Side-chain preferences at an antibody interface with a Brassica serine aminopeptidase S33 domain-containing protein

The starting design is an antibody Fv that sits across loops and adjoining helices of its target, a serine aminopeptidase S33 domain-containing protein from Brassica. All structures and effects on binding described here are computed judgements of a predicted interface, not measurements.

Target sequence: MDSSPKGNSACAQQQQKMEIQNSHNEKLVGLLHETGSREVVVLCHGFKSDKNNTILKNVAAAIEKEGISSFRFDFSGNGESEGGFNYGNYKYEADDLHSVIQHFSNTNRVVTTIIGHSRGGNVVLLYASKYCNDGNVRNIISISGRYDLKKGIRLGDG

Starting design: VH: QVQLVQSGAEVKKPGASVKVSCKASGYTSTDLSSNWVRQAPGQGLEWMGDIITQDDSTQYDKKFQGRVTMTRDTSISTAYMELSRLRSDDTAVYYCARIYEDLENLGAELVWGQGTTVTVSS VL: DIQMTQSPSFLSASVGDRVTITCRASQGIRSKLAWYQQKPEKAPKRLIYAASNLESGVPSRFSGSGSGTEFTLTISSLQPEDFATYYCQQNGGDTYTFGQGTKLEIK

Predicted starting complex, target first:
Amino acid sequence: MDSSPKGNSACAQQQQKMEIQNSHNEKLVGLLHETGSREVVVLCHGFKSDKNNTILKNVAAAIEKEGISSFRFDFSGNGESEGGFNYGNYKYEADDLHSVIQHFSNTNRVVTTIIGHSRGGNVVLLYASKYCNDGNVRNIISISGRYDLKKGIRLGDG
Amino acid sequence: QVQLVQSGAEVKKPGASVKVSCKASGYTSTDLSSNWVRQAPGQGLEWMGDIITQDDSTQYDKKFQGRVTMTRDTSISTAYMELSRLRSDDTAVYYCARIYEDLENLGAELVWGQGTTVTVSS
Amino acid sequence: DIQMTQSPSFLSASVGDRVTITCRASQGIRSKLAWYQQKPEKAPKRLIYAASNLESGVPSRFSGSGSGTEFTLTISSLQPEDFATYYCQQNGGDTYTFGQGTKLEIK
Repeated sequence: MDSSPKGNSACAQQQQKMEIQNSHNEKLVGLLHETGSREVVVLCHGFKSDKNNTILKNVAAAIEKEGISSFRFDFSGNGESEGGFNYGNYKYEADDLHSVIQHFSNTNRVVTTIIGHSRGGNVVLLYASKYCNDGNVRNIISISGRYDLKKGIRLGDG
Repeated sequence: QVQLVQSGAEVKKPGASVKVSCKASGYTSTDLSSNWVRQAPGQGLEWMGDIITQDDSTQYDKKFQGRVTMTRDTSISTAYMELSRLRSDDTAVYYCARIYEDLENLGAELVWGQGTTVTVSS
Repeated sequence: DIQMTQSPSFLSASVGDRVTITCRASQGIRSKLAWYQQKPEKAPKRLIYAASNLESGVPSRFSGSGSGTEFTLTISSLQPEDFATYYCQQNGGDTYTFGQGTKLEIK
């Protein structure tokens, strides 16, 4: 199937806005970069940030180049998602992430990798601790905004 | 427990600048941001802006845009707010309010300094 | 910018009274509203976040409600330590703005 030019088939790779209900009946808004893969990598933003953070967009683009779908979303109280705002709401945000992961499981997809930027790294680690027996998540990656690049995915050269 | 100690009271002339410091003592966990709020005598609270620890990005209320600079020095756990071209209506108590991670309770804690009185008079 | 208007600006009440303070936003802010208490010569203390969630250690006589543009702080049975100035604060936009405050005094 792959002998034709790839330029026109790039139209099938598109960003889809999605809404996923969290455990409090609040809508979480996210962007799915669909590549046709069953696997989805979930990306979590940091403090006072949202799904449009430049680092998350760059990570999503890198994952897309590998033919893997990615999903980045606004935690409750942030960006376009419902919910009220509070500082440092890690427990609530870990539960939001759980709802996102369950959504993909229930729609015949699988989340094997979760990636958190900055404070979102604390959320993905808390998720792993709280839900360690629950699923197919095999890779948990924390990308530091300033100091701890050893725990994160390297992006490009960097 | 984190305690925030702000620099002492200041008396300034119109046109001058003031730089207020806010130092954390005791507890040394990573802070997430530093907010600054002022209150003129007999008046309400006024949010001035914040600085985010992750990348030193700032957001200022437009009333202060161009006159306020918020900075930090992580090596001494201190946040700063500098207000320039002072006017008499800048006379107020200036509060820092800093947000600290509280991973043991899976959240964050909002901590206030004691306030710094700045008096602008000719 | 999102303007916040509190009502009333001043309230005189007796211990035991039920009091209600309202806050109106100039545009929709969903539930992104906090309530603060401030006593003379003290820093403010946050009572309620996300419109209706009580901070740890805040007495249950305090409650918050509302969404969109209209919000209410209620004290169900006023106690002597509740005489203070109350502020709403929105955090739904790029900046965080306070209402002008409501001073609650002993009648």

Binder residues carry H: or L: for the heavy or light chain, and target residues have no prefix. Numbering is sequential along each chain.

The light chain follows a target loop, with L:Ala50 against Gly84, L:Asn91 against Phe85 and L:Tyr49 against Asn86. CDR-H3 covers Tyr87 through H:Ile99 and H:Ala108, and reaches the helical surface around Tyr90 through H:Glu101, H:Leu103 and H:Leu106. On another loop, Phe47 meets H:Leu32 and H:Ser33, while Lys48 forms a salt bridge with H:Asp50. Each mutant is made from and compared with the best design so far, called the incumbent.

1. For the L:N91F mutant, we would expect binding to be stronger than the starting design's. In CDR-L3, asparagine rests against Phe85, whereas phenylalanine reaches both Phe85 and Tyr87. A backbone hydrogen bond also appears between L:Ala50 and Phe85. A nonpolar ring probably suits these aromatic neighbours better than a small amide does. The swap is carried forward.

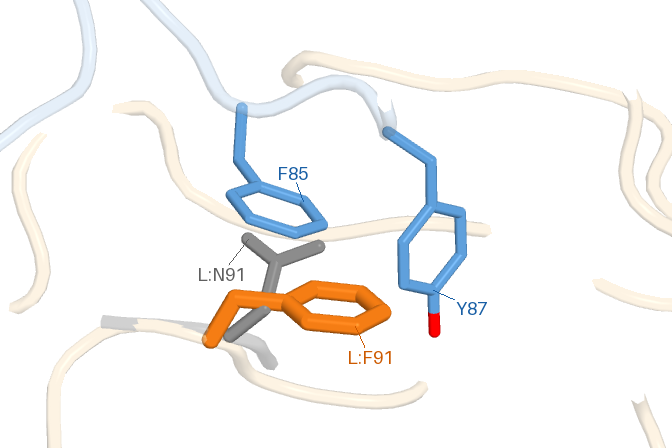
L:N91F beside Phe85 and Tyr87, with the old side chain gray, the new one orange and target residues blue. Only one of the repeated predictions is pictured each time, with dashes for its possible hydrogen bonds; the discussion ignores those that don't recur across predictions.

2. Due to H:E101D, the interaction is predicted to be reinforced. Aspartate keeps this CDR-H3 position's hydrogen bonds to Tyr90 and Asn122 and its packing against Tyr90, and adds a salt bridge to Arg119. Nearby, H:Leu103 gains contact with Asn122 and H:Leu106 packs against Tyr90. The shorter acid may place its charge better while letting the loop settle against the helices. This mutant becomes the incumbent.

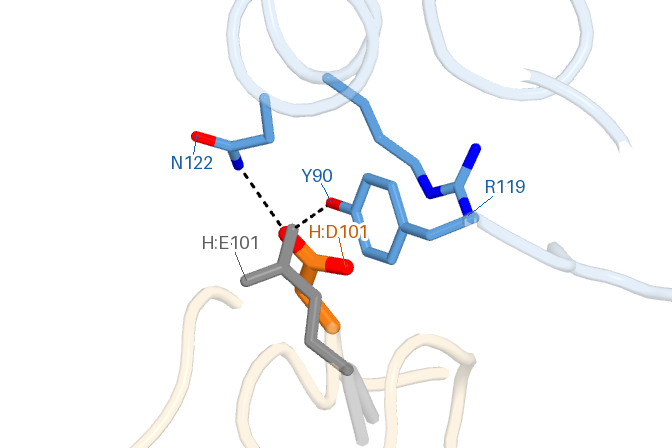
H:E101D with Tyr90, Arg119 and Asn122.

3. In the L:F91V mutant, the binder's modelled hold on the target is far weaker. Phenylalanine spans Phe85 and Tyr87, but with valine the antibody cannot be placed reliably. Hydrophobicity alone seems insufficient, perhaps because a short, branched side chain lacks the ring's reach and flat face. L:Phe91 stays.

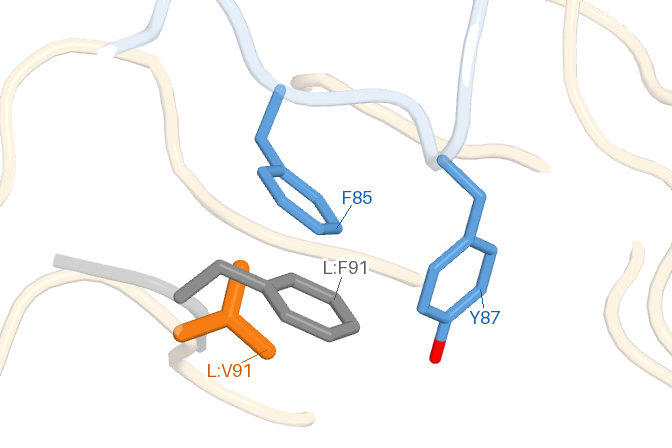
L:F91V overlaid on the earlier pose, with Phe85 and Tyr87.

4. With H:D50Q, we would expect weaker binding than the incumbent's. The CDR-H2 aspartate pairs with Lys48, whereas neutral glutamine only grazes it, and H:Gln54 also loses contact with His117. The likely cost is that the lysine loses its charged partner and receives nothing in exchange. The swap is dropped.

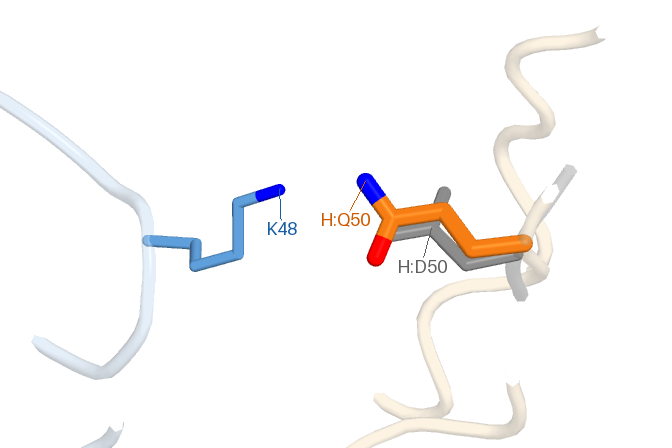
H:D50Q beside Lys48.

5. Due to H:G107M/L:Y96Q, the predicted interaction is severely undermined. In the incumbent, H:Gly107 lies at the edge of contact with Gly88 and Tyr90, and L:Tyr96 both rests against Lys48 and hydrogen-bonds to it. The mutant has no dependable bound structure. Methionine could crowd CDR-H3, or glutamine could leave Lys48 poorly supported, but the effects cannot be separated. Neither swap is kept.

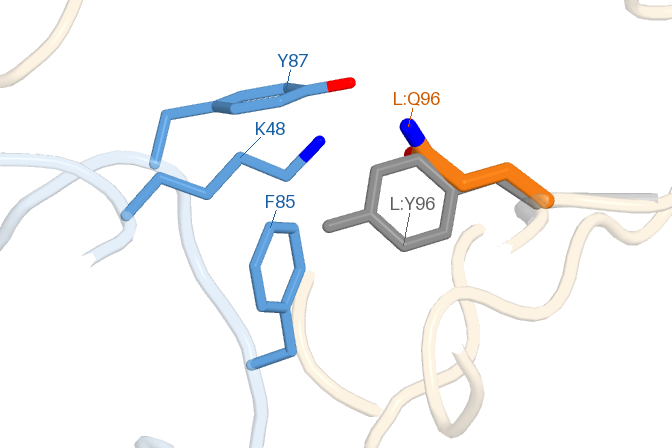
L:Y96Q overlaid on the earlier pose, with Lys48, Phe85 and Tyr87.

6. In the H:S33E/H:D50S mutant, the computed hold on the target is essentially unchanged. H:Ser50 makes no steady contact, but H:Glu33 in CDR-H1 takes over the salt bridge to Lys48 and lies against both that residue and Phe47. Packing of H:Gln54 against Ser118 and of L:Tyr96 against Lys48 is lost. The lysine can apparently accept its acidic partner from either position. With no clear gain, the incumbent stands.

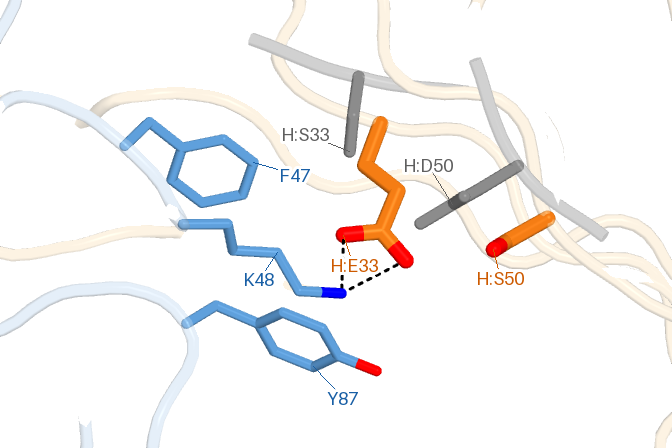
H:S33E/H:D50S with Phe47, Lys48 and Tyr87.

7. For L:Y49L, we would expect binding to be much weaker than the incumbent's. This framework tyrosine lies against Asn86, and with leucine no convincing complex emerges. The broad ring may give the target loop a support that a branched aliphatic group cannot, a reminder that framework residues can matter alongside the CDRs. Tyrosine is retained.

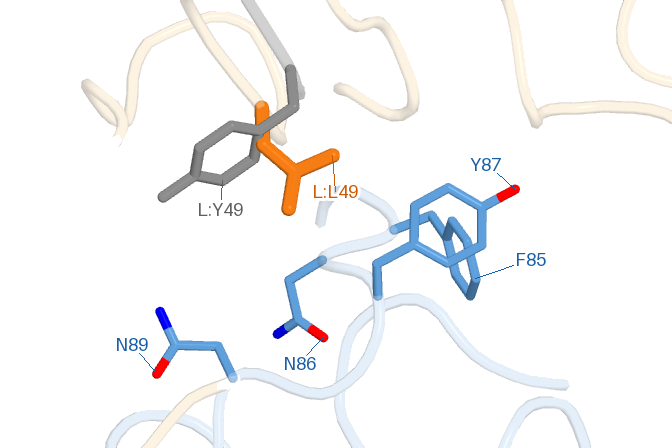
L:Y49L with Phe85, Asn86, Tyr87 and Asn89.

8. With H:L106V/H:A108G, the modelled interaction is greatly undermined. H:Leu106 makes a backbone hydrogen bond with Tyr90 and nestles against Tyr90, Lys91 and Leu126, while H:Ala108 meets Tyr87. Shortening both leaves the binding geometry uncertain. Lost nonpolar surface and a more flexible CDR-H3 are plausible causes, though neither swap can be blamed individually. Both are discarded.

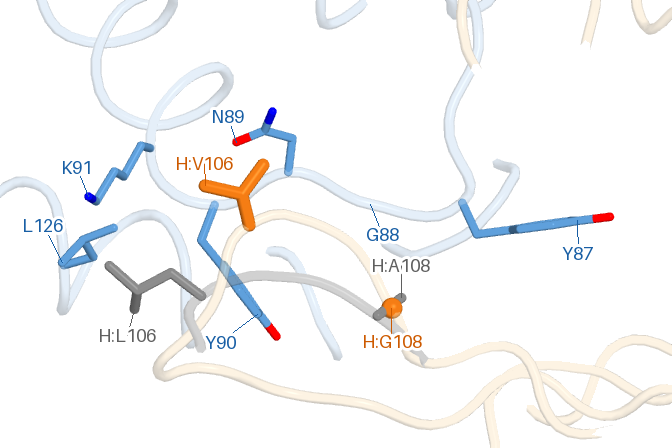
H:L106V/H:A108G overlaid on the earlier pose, with Tyr87, Tyr90, Lys91 and Leu126.

9. In the H:I99M/L:Y49T mutant, the binder's hold is predicted to be far weaker. The swaps replace an isoleucine touching Phe47 and Tyr87 and the tyrosine beside Asn86, and the new contacts cannot be assigned with confidence. Given the result for L:Y49L, losing the tyrosine might be explanation enough, so the effect of methionine remains unknown. The incumbent stays.

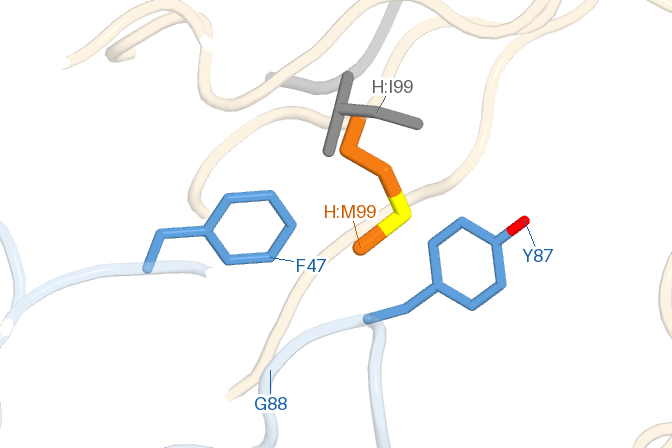
H:I99M with Phe47, Tyr87 and Gly88.

10. For L:A50F, expected binding falls far below the incumbent's. The CDR-L2 alanine sits against Gly84 and shares a backbone hydrogen bond with Phe85. Phenylalanine touches Gly84, Phe85 and Asn86, but that bond is gone. Its bulk probably holds the backbones apart, a cost that the wider contact does not repay. Alanine is kept.

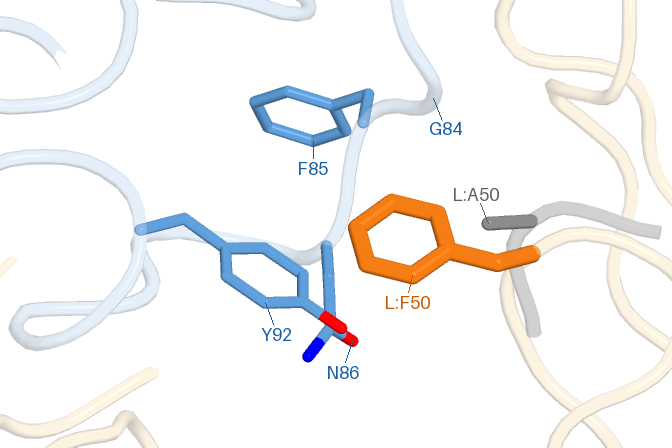
L:A50F with Gly84, Phe85, Asn86 and Tyr92.

11. With L:A50G, the computed interaction is largely undisturbed. Glycine gives up the packing against Gly84 but preserves the backbone bond to Phe85. Other contacts shift in both directions: L:Lys32 gains a hydrogen bond to the Gly79 backbone, for example, while L:Arg30 loses its bond to the Ser81 backbone. Close backbone approach thus seems to matter more here than side-chain contact. The swap is not carried forward.

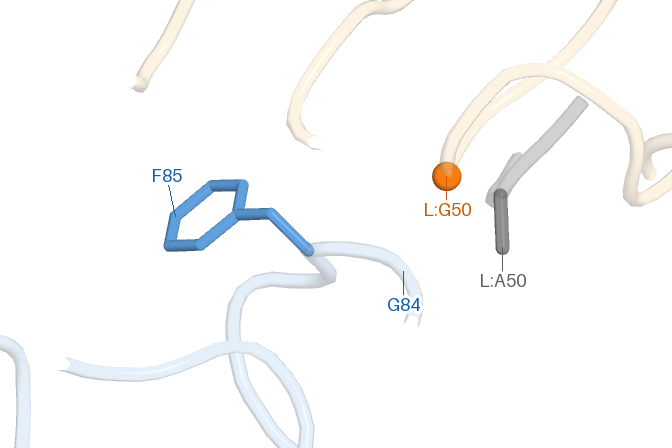
L:A50G with Gly84 and Phe85.

12. In the H:A108L mutant, the predicted hold is much weaker. Alanine sets its methyl group against Tyr87, whereas the leucine version yields no trustworthy placement. There is probably too little room between CDR-H3 and the target for the larger side chain, so H:Ala108 remains.

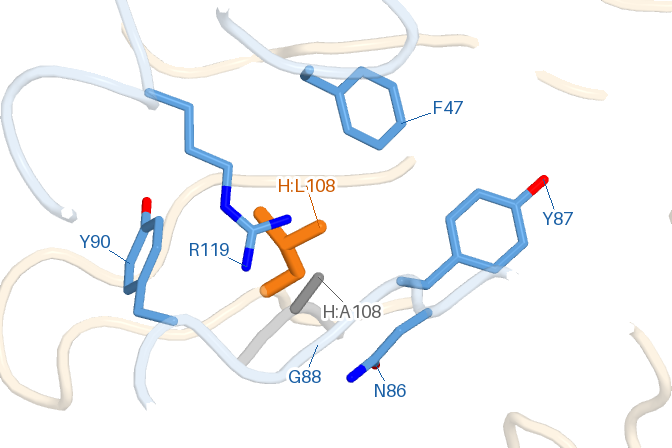
H:A108L with Phe47, Asn86, Tyr87, Gly88, Tyr90 and Arg119.

13. For H:S33Y/H:D56E, we would expect binding to be stronger than the incumbent's. Where serine touches only Phe47, H:Tyr33 lies against Phe47, Lys48 and Tyr87. Neither H:Asp56 nor H:Glu56 makes steady contact with the target. The salt bridge from H:Asp50 to Lys48 disappears, as does the packing of H:Leu32 against Arg119 and of H:Ile52 against Phe47. The ring's broad contact may outweigh these losses, although this mutant alone cannot apportion the gain. Both swaps are carried forward.

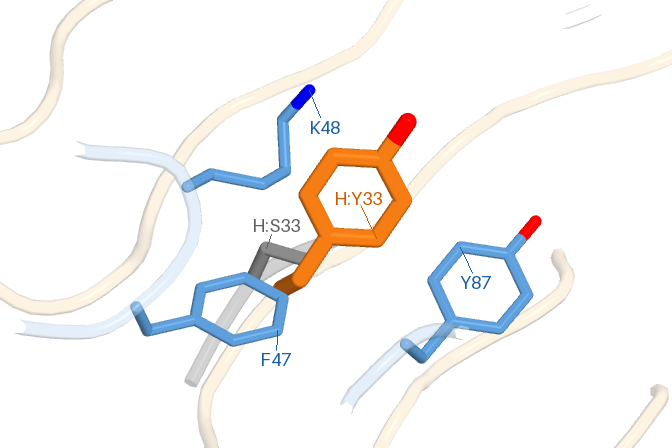
H:S33Y with Phe47, Lys48 and Tyr87.

14. Due to H:Y33S, the interaction is predicted to be undermined. Serine again touches only Phe47, and the return of the H:Asp50 salt bridge, along with packing by H:Ile52 and L:Tyr96, does not compensate. Because H:Glu56 is still present, this reversal isolates the benefit of the tyrosine, which probably comes from covering the aromatic residues and the lysine together. H:Tyr33 stays.

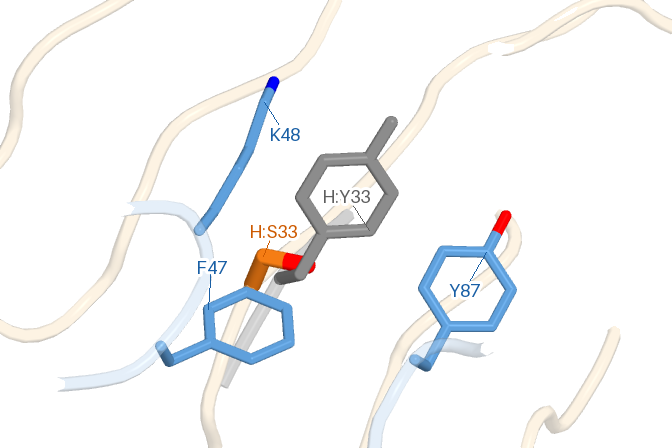
H:Y33S with Phe47, Lys48 and Tyr87.

15. In the H:I99W mutant, the modelled hold is far weaker. Isoleucine fits against Phe47 and Tyr87, but tryptophan leaves the complex without a well-defined arrangement. The indole may be too large for a patch that H:Tyr33 also occupies, however suitable its aromatic chemistry appears. Isoleucine is retained.

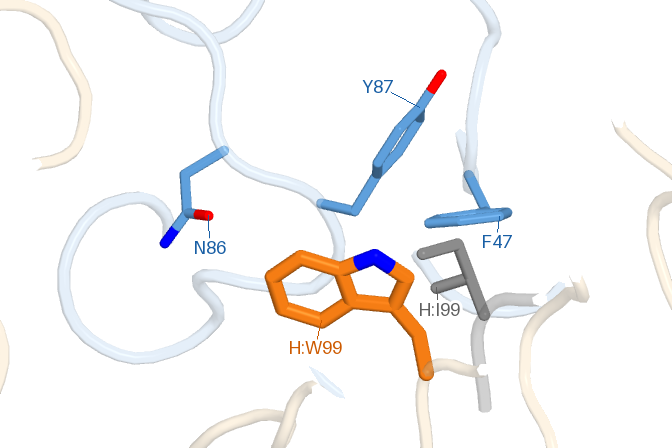
H:I99W with Phe47, Asn86 and Tyr87.

16. For L:F91W, we would expect much weaker binding than the incumbent's. In the current complex L:Phe91 rests against Phe85, while the contacts of tryptophan cannot be established. Taken with asparagine and valine, this suggests a space that suits a phenyl ring and accommodates a fused ring poorly. The swap is dropped.

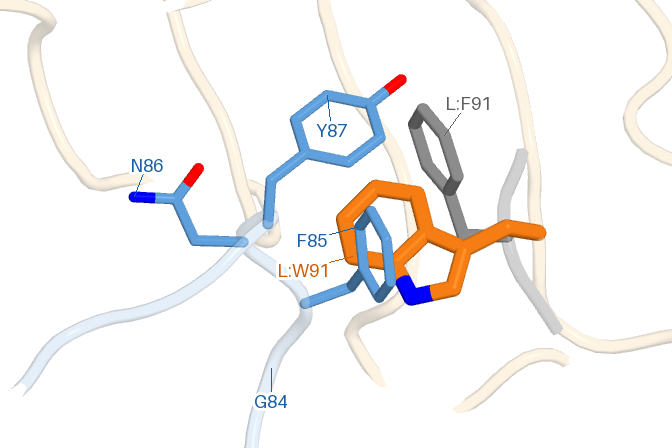
L:F91W overlaid on the earlier pose, with Gly84, Phe85, Asn86 and Tyr87.

17. Due to H:D101M/L:F91Y, the computed interaction is severely undermined. Methionine removes the carboxylate that hydrogen-bonds to Tyr90 and pairs with Arg119, and tyrosine adds a hydroxyl to the ring beside Phe85. No reliable complex results. Either the lost charge or an awkwardly buried hydroxyl could be responsible, and neither swap is kept.

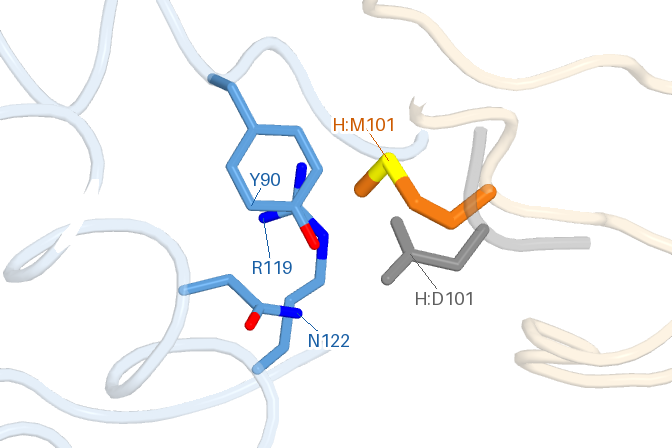
H:D101M overlaid on the earlier pose, with Tyr90, Arg119 and Asn122.

The best design overall is mutant 13, which differs from the start by H:S33Y/H:D56E/H:E101D/L:N91F. It is predicted to bind far better than the starting design, with moderate confidence in the modelled interface.

Final design: VH: QVQLVQSGAEVKKPGASVKVSCKASGYTSTDLYSNWVRQAPGQGLEWMGDIITQDESTQYDKKFQGRVTMTRDTSISTAYMELSRLRSDDTAVYYCARIYDDLENLGAELVWGQGTTVTVSS VL: DIQMTQSPSFLSASVGDRVTITCRASQGIRSKLAWYQQKPEKAPKRLIYAASNLESGVPSRFSGSGSGTEFTLTISSLQPEDFATYYCQQFGGDTYTFGQGTKLEIK

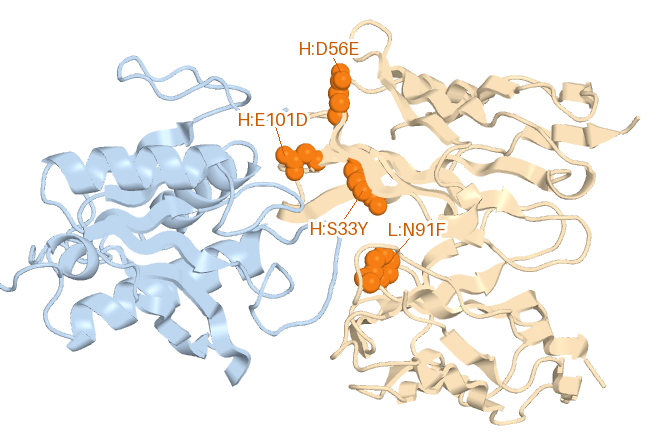
The final complex, with the target pale blue, the binder pale orange and the side chains that differ from the start as orange spheres.

Against this target, the predictions favor closely fitted packing around Phe47, Phe85 and Tyr87. This comes from aromatic rings at H:Tyr33 and L:Phe91, a medium aliphatic side chain at H:Ile99 and a small one at H:Ala108. Along the loop from Gly84 to Asn86, they favor the ring of L:Tyr49 and either L:Ala50 or L:Gly50, which leave room for the backbone hydrogen bond. On the helical side, the short acid H:Asp101 is preferred for Tyr90 and Arg119. Lys48 appears to need a heavy-chain partner, either an acid or, better, the ring of H:Tyr33. H:Leu106 and L:Tyr96 are prudent to keep, although each is changed only in combination, and H:Glu56 has no demonstrated benefit.

The predictions disfavor adding bulk at L:Ala50, H:Ala108 or H:Ile99, replacing L:Phe91 with valine or tryptophan, removing the ring of L:Tyr49, and neutralizing H:Asp50 without giving Lys48 another partner.